# Editing a minibinder against a Mycoplasma plasmid replication protein

The surface our binder covers belongs to a putative plasmid replication protein from Mycoplasma. It runs from the target's N-terminus across several strands and loops to a tyrosine-bearing helix, mixing aromatic patches with charged side chains.

Here is the target: MSWQTSKQKEWCVISYPGESEHLDWKERLSKLPFIVKVATIIHDKDLDKNGNLKKLHRHSILCFEKDVDYTTAKTIIKQIFNIELIQPVYSIKKYYQYFTHSNQPNKFQYNSSKIEHLNGFNITEYR

And here is the starting design, a helical minibinder of 89 residues: SEELKKMVESLVNYMGIYGKIKQNDGVLIAFFDLQETLSDVVREEEEPEDALKEFKELYRKYLSEEDQKEFIKLLREAGEDKIADILES

Predicted structure:
Amino acid sequence: MSWQTSKQKEWCVISYPGESEHLDWKERLSKLPFIVKVATIIHDKDLDKNGNLKKLHRHSILCFEKDVDYTTAKTIIKQIFNIELIQPVYSIKKYYQYFTHSNQPNKFQYNSSKIEHLNGFNITEYR
Amino acid sequence: SEELKKMVESLVNYMGIYGKIKQNDGVLIAFFDLQETLSDVVREEEEPEDALKEFKELYRKYLSEEDQKEFIKLLREAGEDKIADILES
């Protein structure tokens, strides 16, 4: 079984605002010739193992209209976020809960109002 | 290095596949944290051995010995023996 044979609609990425992330990533998303639904949150208060502030980063879930393979997802997500390391998401509800750290009580708890939903992303559509 | 980036990409993908097979909340949450650790490895160009050392420490802390063995088995069945050797070392 090859990791590059995954084909699905749901993918996630971690990007770095103010560093490598495209400043215009939302415009890039909107200019795609197809709809990609996105849920996204910035984590700016996470601590590392030494208690120091972690580098500011963004978690994003992307849901394509059709199943896409890894290579296609990677190309599109790199165009949006300038990141090549992506992961297929097999439990969107659990990853969405991870956005706020609601399932990790020892970490900083982000308010769900910080989650942005783009192009009609709706968590209730997922299992 | 390019070899490290490829190993990290493969590792992240197989963590996702294993999480789907197990469908266990603890395993899935652990892999979300581990993915973040690996994202830091790829972002920072230096210290690949240090980043993989940190990954291994968290991997052994977050996952049960049974899950670790099953994940290693998945990697070897997929032909990722080099990664499996690193995690077992």

The structures are computed, and every verdict rests on predicted interface scores, with no affinity measured. Each mutant is made from the best design so far, which we call the template, and is compared with it. Edits are always in the binder.

## 1. E57K

We begin on helix 3, where E57 only grazes the target's K49. Reversing its charge gives a mutant that ranks lower. The new lysine sits near K49, so repulsion is a plausible cause. The binder's Y14 also loses its hydrogen bond to the backbone of target M1.

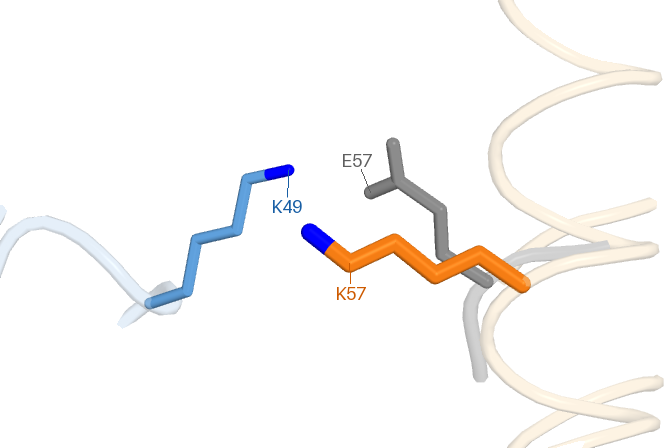
E57K beside K49, with the old side chain gray, the new one orange and target residues blue. Only one of the repeated predictions is pictured each time, with dashes for its possible hydrogen bonds; the text goes by what most predictions agree on, which may be fewer bonds.

## 2. K20R and E54D

K20, on helix 1, rests against target Y90, while E54, on helix 3, skims target K49. This pair of charge-preserving edits is inferior by the score. R20 keeps Y90 and adds a hydrogen bond to target Q8, and D54 still skims K49. The binder's Y14 again loses its bond, but we cannot say which edit is responsible.

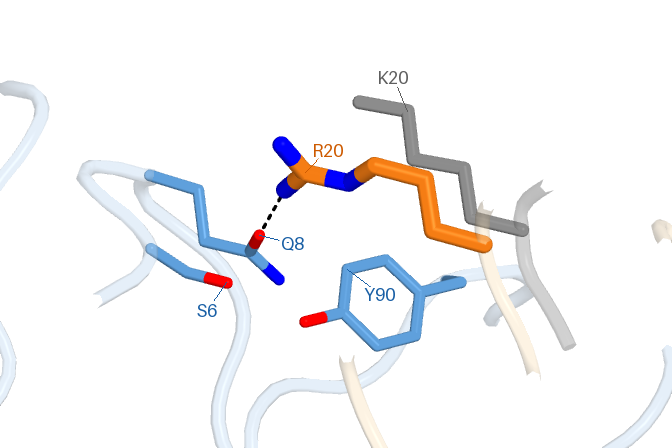
K20R with target S6, Q8 and Y90.

## 3. F32I

On helix 2, the F32 ring nestles among target K94, Y95 and Y98. With isoleucine here, we get a poorer predicted binder. I32 reaches the tyrosines but misses K94, and neighboring D33 loses its hydrogen bond to target Q104. A branched side chain probably covers this patch less well than a flat ring.

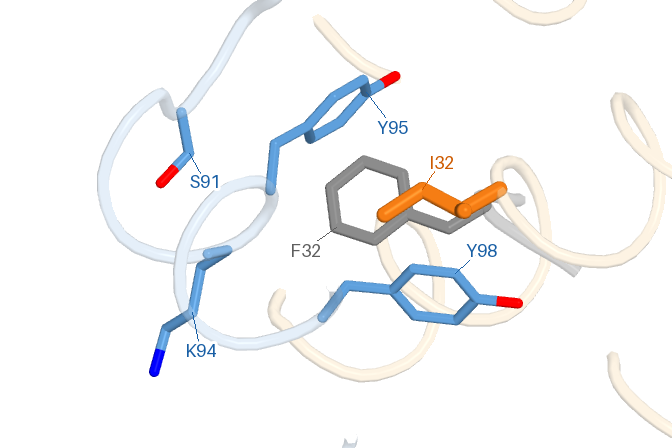
F32I with target S91, K94, Y95 and Y98.

## 4. G16P

G16, within helix 1, makes glancing contact with target Q87 and Y90. The proline mutant ranks lower, although P16 fits against target Q87, P88 and Y90. Earlier in the helix, V8 and E9 lose their target contacts. Proline cannot donate a backbone hydrogen bond, so it may distort the helix.

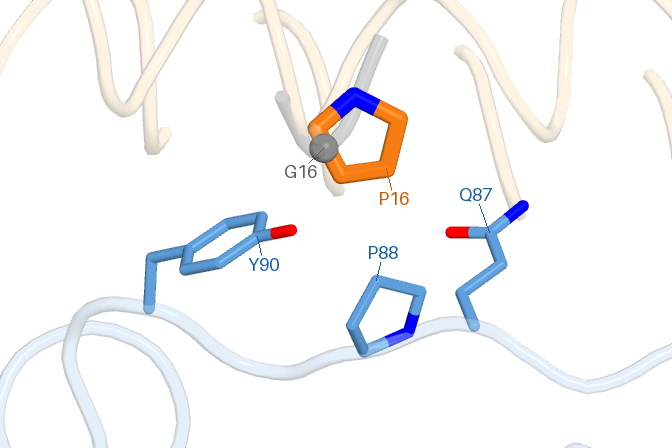
G16P with target Q87, P88 and Y90.

## 5. I29L and F32L

Both positions are on helix 2: I29 lies against target N103 and Q104, and F32 against K94, Y95 and Y98. By the score, the double leucine mutant is inferior. L29 keeps the same partners, while L32 misses K94, as isoleucine did. That makes the lost ring a suspect, though the edits are not separated here.

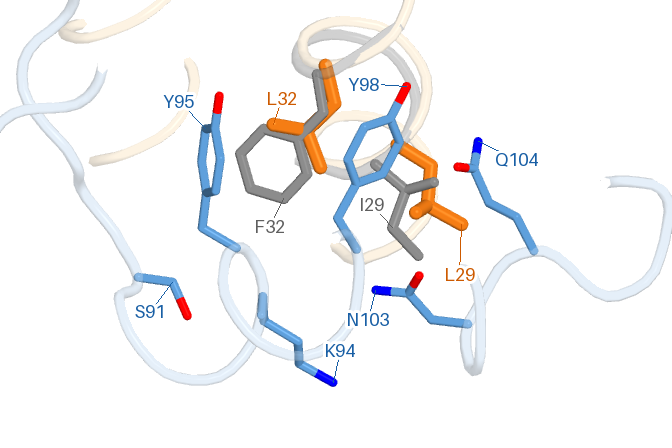
I29L and F32L with target S91, K94, Y95, Y98, N103 and Q104.

## 6. I17T and S39W

I17, on helix 1, contacts target M1 and W3. S39, on helix 2, touches target I14 and hydrogen-bonds to Y16. The mutant ranks far lower. T17 leaves its old partners and merely brushes target Y90, while W39 meets I14 and L85 but gives up the hydrogen bond. Either lost hydrophobic contact or added bulk could be to blame.

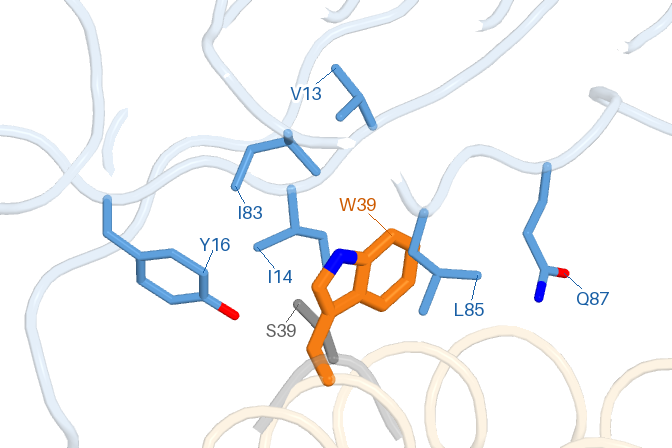
S39W with target V13, I14, Y16, I83, L85 and Q87.

## 7. F32G

Now we remove the side chain that F32 presents to target K94, Y95 and Y98. The result is a poorer predicted binder. G32 retains only a faint contact with Y98, and helix 1 contacts shift too. Glycine likely leaves the patch uncovered, and it also tends to loosen helices.

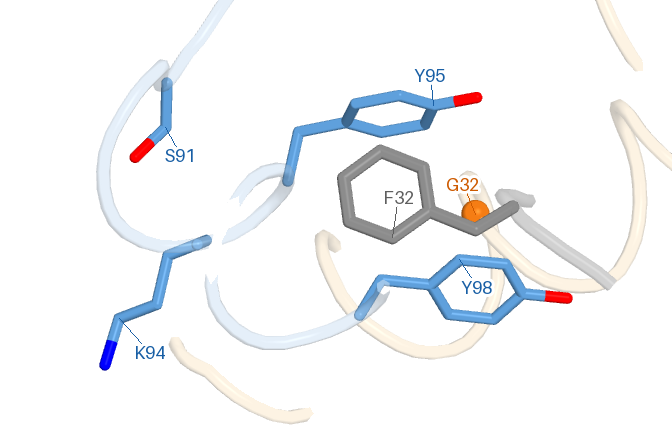
F32G with target S91, K94, Y95 and Y98.

## 8. F32V

Valine is next to replace the ring beside target K94, Y95 and Y98. This mutant is far inferior by the score. V32 touches the tyrosines without reaching K94, and the binder's E9, N13 and Y14 all come away from target W3. Every replacement tried here loses K94, which argues for the ring. Size alone cannot explain why valine suffers more than glycine.

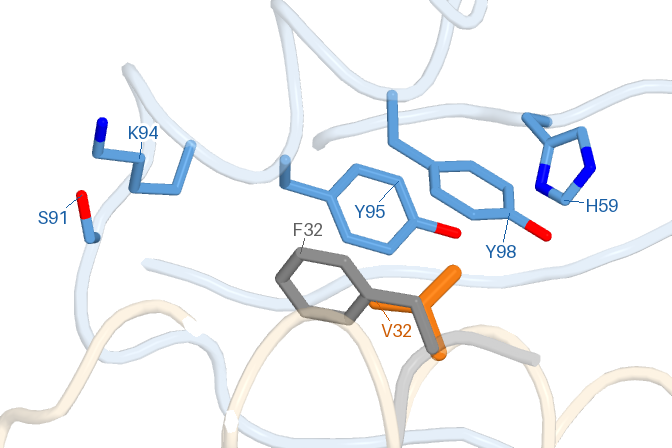
F32V with target H59, S91, K94, Y95 and Y98.

## 9. M15W and E54I

M15, on helix 1, just reaches target Q87, and E54, on helix 3, just reaches K49. Together these edits give a much poorer predicted binder, which cannot be placed reliably on the target. Tryptophan might crowd the binder's own helices, but we have no trustworthy contacts to check that idea.

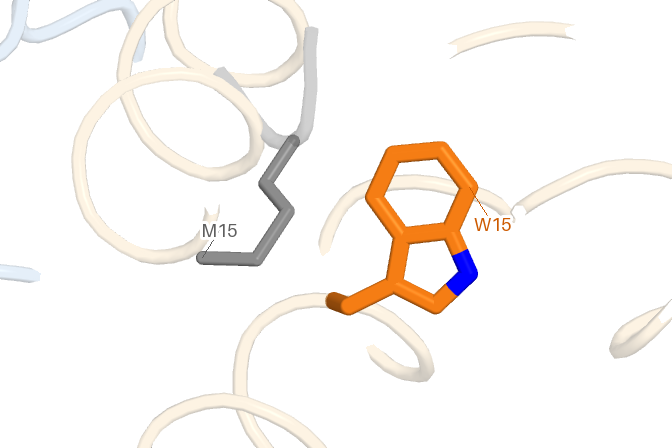
M15W laid onto the template's pose, with no target residue close enough to draw.

## 10. L38M and Y62Q

L38, on helix 2, grazes target L85, whereas Y62, on helix 3, has no lasting target contact. The mutant ranks higher and becomes our template. M38 settles against target W3 and L85, and Q62 stays clear of the target. Elsewhere, the binder's F31 gains target Y90 and its R43 hydrogen-bonds to Y16. Methionine's flexible reach may suit this hydrophobic patch, but the credit belongs to the pair.

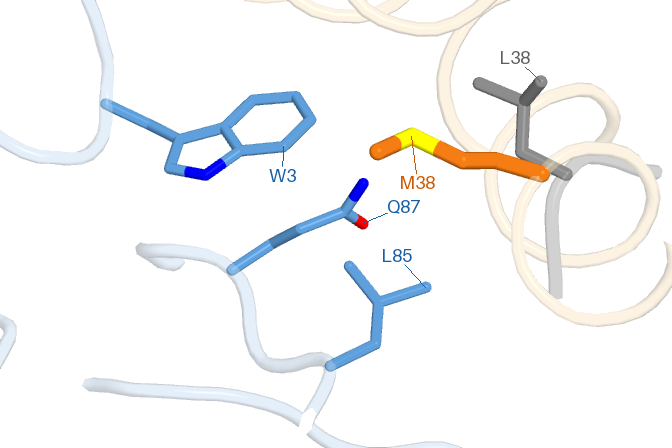
L38M with target W3, L85 and Q87.

## 11. L28F

L28, on helix 2, leans on target S91 and K94. Phenylalanine here ranks about level, so we keep the template. F28 holds those contacts and adds target Y90. There seems to be room for a ring, with no evident reward for it.

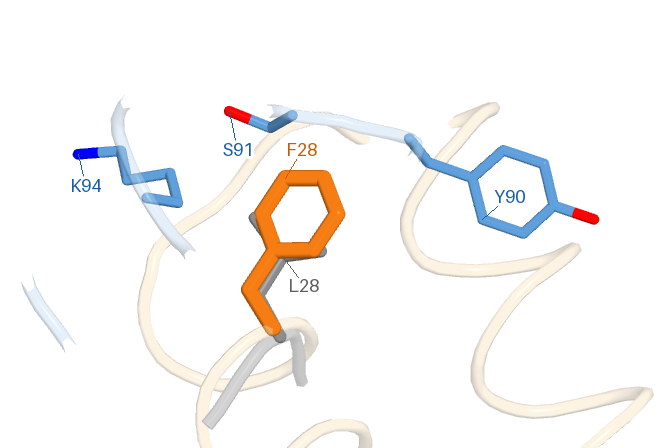
L28F with target Y90, S91 and K94.

## 12. V12T and I29R

In this template, V12 on helix 1 touches target W3, and I29 on helix 2 touches N103 and Q104. The mutant falls far lower in rank, and its position on the target becomes uncertain. Both edits put polar groups where hydrocarbon met the target, which may be costly, though we cannot divide the blame.

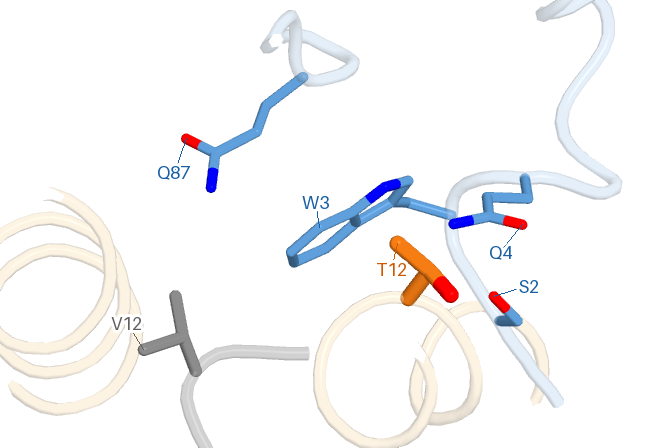
V12T laid onto the template's pose, with target S2, W3, Q4 and Q87.

## 13. T37I

T37 sits on helix 2 without any persistent target contact. By the score, isoleucine makes essentially no difference, and the template stands. I37 finds no partner on the target either, so its extra hydrophobic surface probably has nothing to offer the interface.

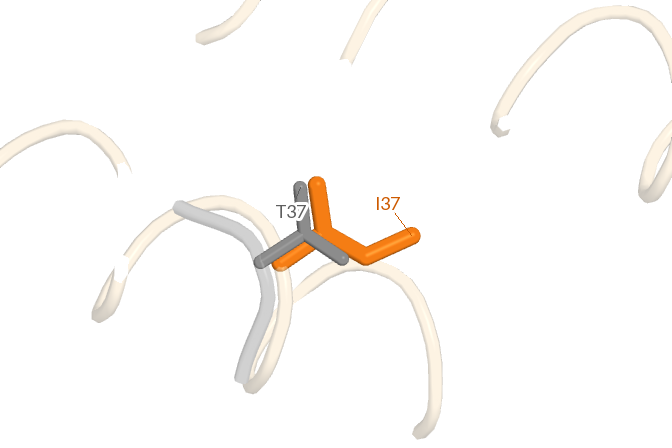
T37I, with no target residue close enough to draw.

## 14. F55Q

F55, on helix 3, also makes no regular contact with the target. Its glutamine mutant is a far poorer predicted binder. Q55 stays away from the target, yet the binder's F31 loses target Y90 and its M38 loses L85. Perhaps the phenylalanine supports the binder's core, holding helix 2 in position from behind.

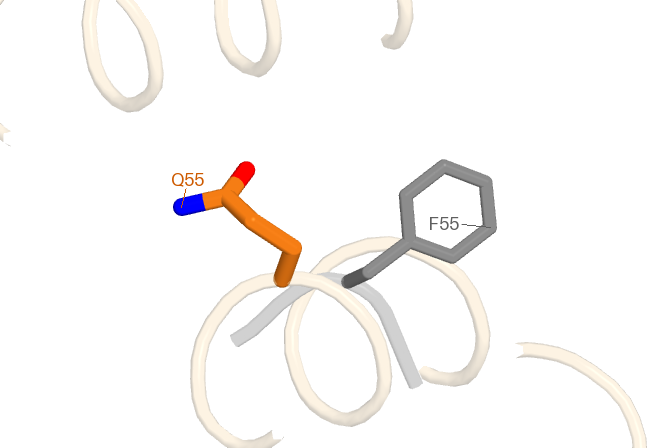
F55Q, with no target residue near enough to show.

## 15. E9L

Back on helix 1, E9 now only brushes target W3. The leucine mutant is superior by the score, and we carry it forward. L9 lies against target W3 and L85, while the binder's M38 lets go of L85 and its N13 and F31 gain target Q87. A nonpolar side chain likely suits this patch better than a carboxylate does.

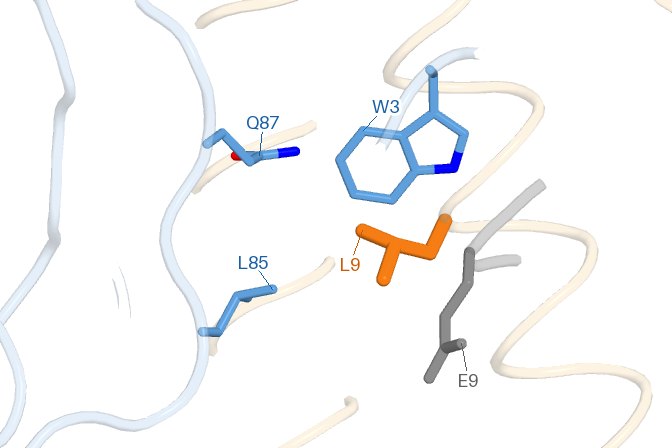
E9L with target W3, L85 and Q87.

## 16. Q62Y

Q62, on helix 3, has no sustained target contact, and this edit restores the original tyrosine. The mutant ranks far lower. Y62 only skims target Q104, while the binder's L9 loses L85 and its N13 loses Q87 and a hydrogen bond to Y90. The effect looks indirect, and it cautions us against crediting the gain in mutant 10 to M38 alone.

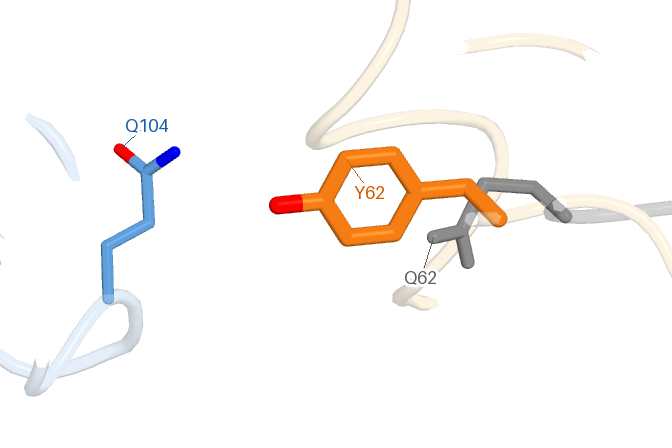
Q62Y with target Q104.

## 17. D25W and E45R

D25, on helix 2, forms a salt bridge with target K94. E45, in a loop, forms one with target K55, though it also lies near the like-charged E19. This mutant is far inferior by the score and has no dependable binding pose. Each edit removes an acid facing a lysine, so lost charge pairing is a reasonable guess.

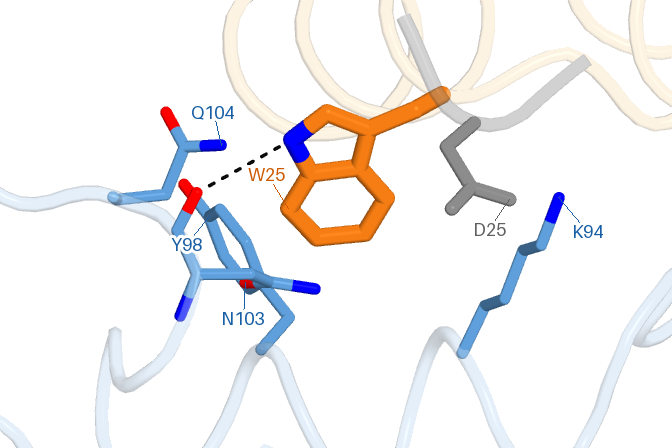
D25W with target K94, Y98, N103 and Q104.

## 18. L34M and Q62Y

Neither L34, on helix 2, nor Q62, on helix 3, holds a stable target contact. Editing both gives a better predicted binder, which becomes the template. Y62 now hydrogen-bonds to target Q104, while M34 stays off the target. The binder's Q23 bonds to the backbone of target Y90, E36 bonds to H57, and M38 gains W3, although L9 loses L85.

Only L34M separates this mutant from mutant 16, so methionine makes the difference when tyrosine is present. It may adjust how the helices fit together. We have not seen its effect alongside Q62.

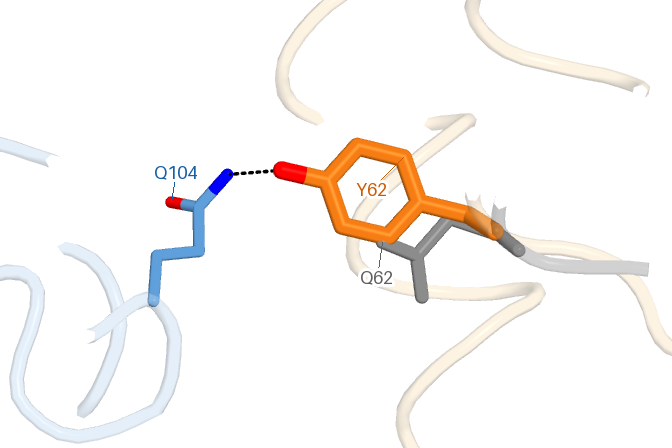
Q62Y with target Q104, the old binder laid onto the new pose.

## 19. M38N and E45H

M38, on helix 2, covers target W3 and L85, and the loop residue E45 pairs with target K55 near E19. The mutant ranks far lower, with no convincing placement on the target. Asparagine brings a short polar group to a hydrophobic patch, and histidine removes the negative charge. Either could account for the drop.

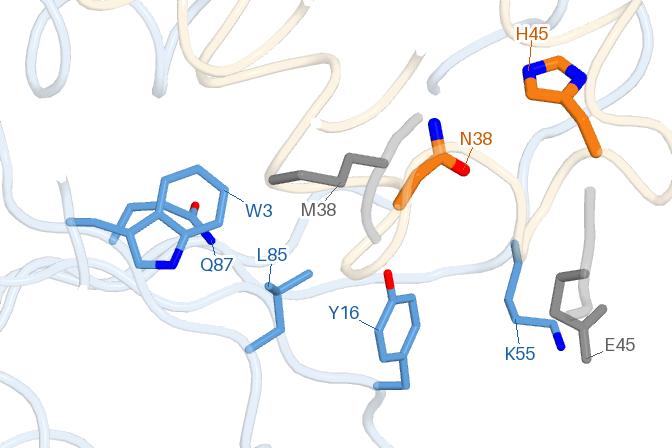
M38N and E45H laid onto the template's pose, with target W3, Y16, K55, L85 and Q87.

## What this target wants

The best design is mutant 18, which differs from the start by E9L, L34M and L38M. It ranks far higher than the start, and its interface is predicted with confidence.

Its sequence is: SEELKKMVLSLVNYMGIYGKIKQNDGVLIAFFDMQETMSDVVREEEEPEDALKEFKELYRKYLSEEDQKEFIKLLREAGEDKIADILES

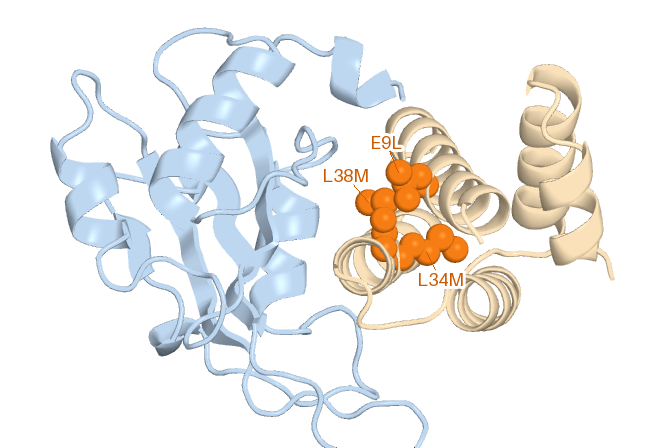
The final complex, with the target pale blue, the binder pale orange and side chains that differ from the start as orange spheres.

The predictions favor an interface carried mainly by helix 2. They prefer phenylalanine at binder position 32, against target K94, Y95 and Y98, over every substitute tried. Near target W3 and L85 they favor nonpolar side chains: M38 covers both in the final model, and L9 helps when introduced, although its contacts later fade. Binder position 28 accepts leucine or phenylalanine, and position 29 keeps its contacts with isoleucine or leucine.

Polar groups complete the modelled interface. The binder's acids D25, D33, E36 and E45 pair with target K94, K107, K54 and K55, respectively, while its S39 and R43 hydrogen-bond to target Y16. These look worth keeping, though none is edited alone.

Behind the interface, the predictions favor keeping F55 and accompanying Y62 with M34. They disfavor proline at binder position 16, lysine at 57 near target K49, and the paired edits that put polar residues on hydrophobic contacts or remove salt bridges.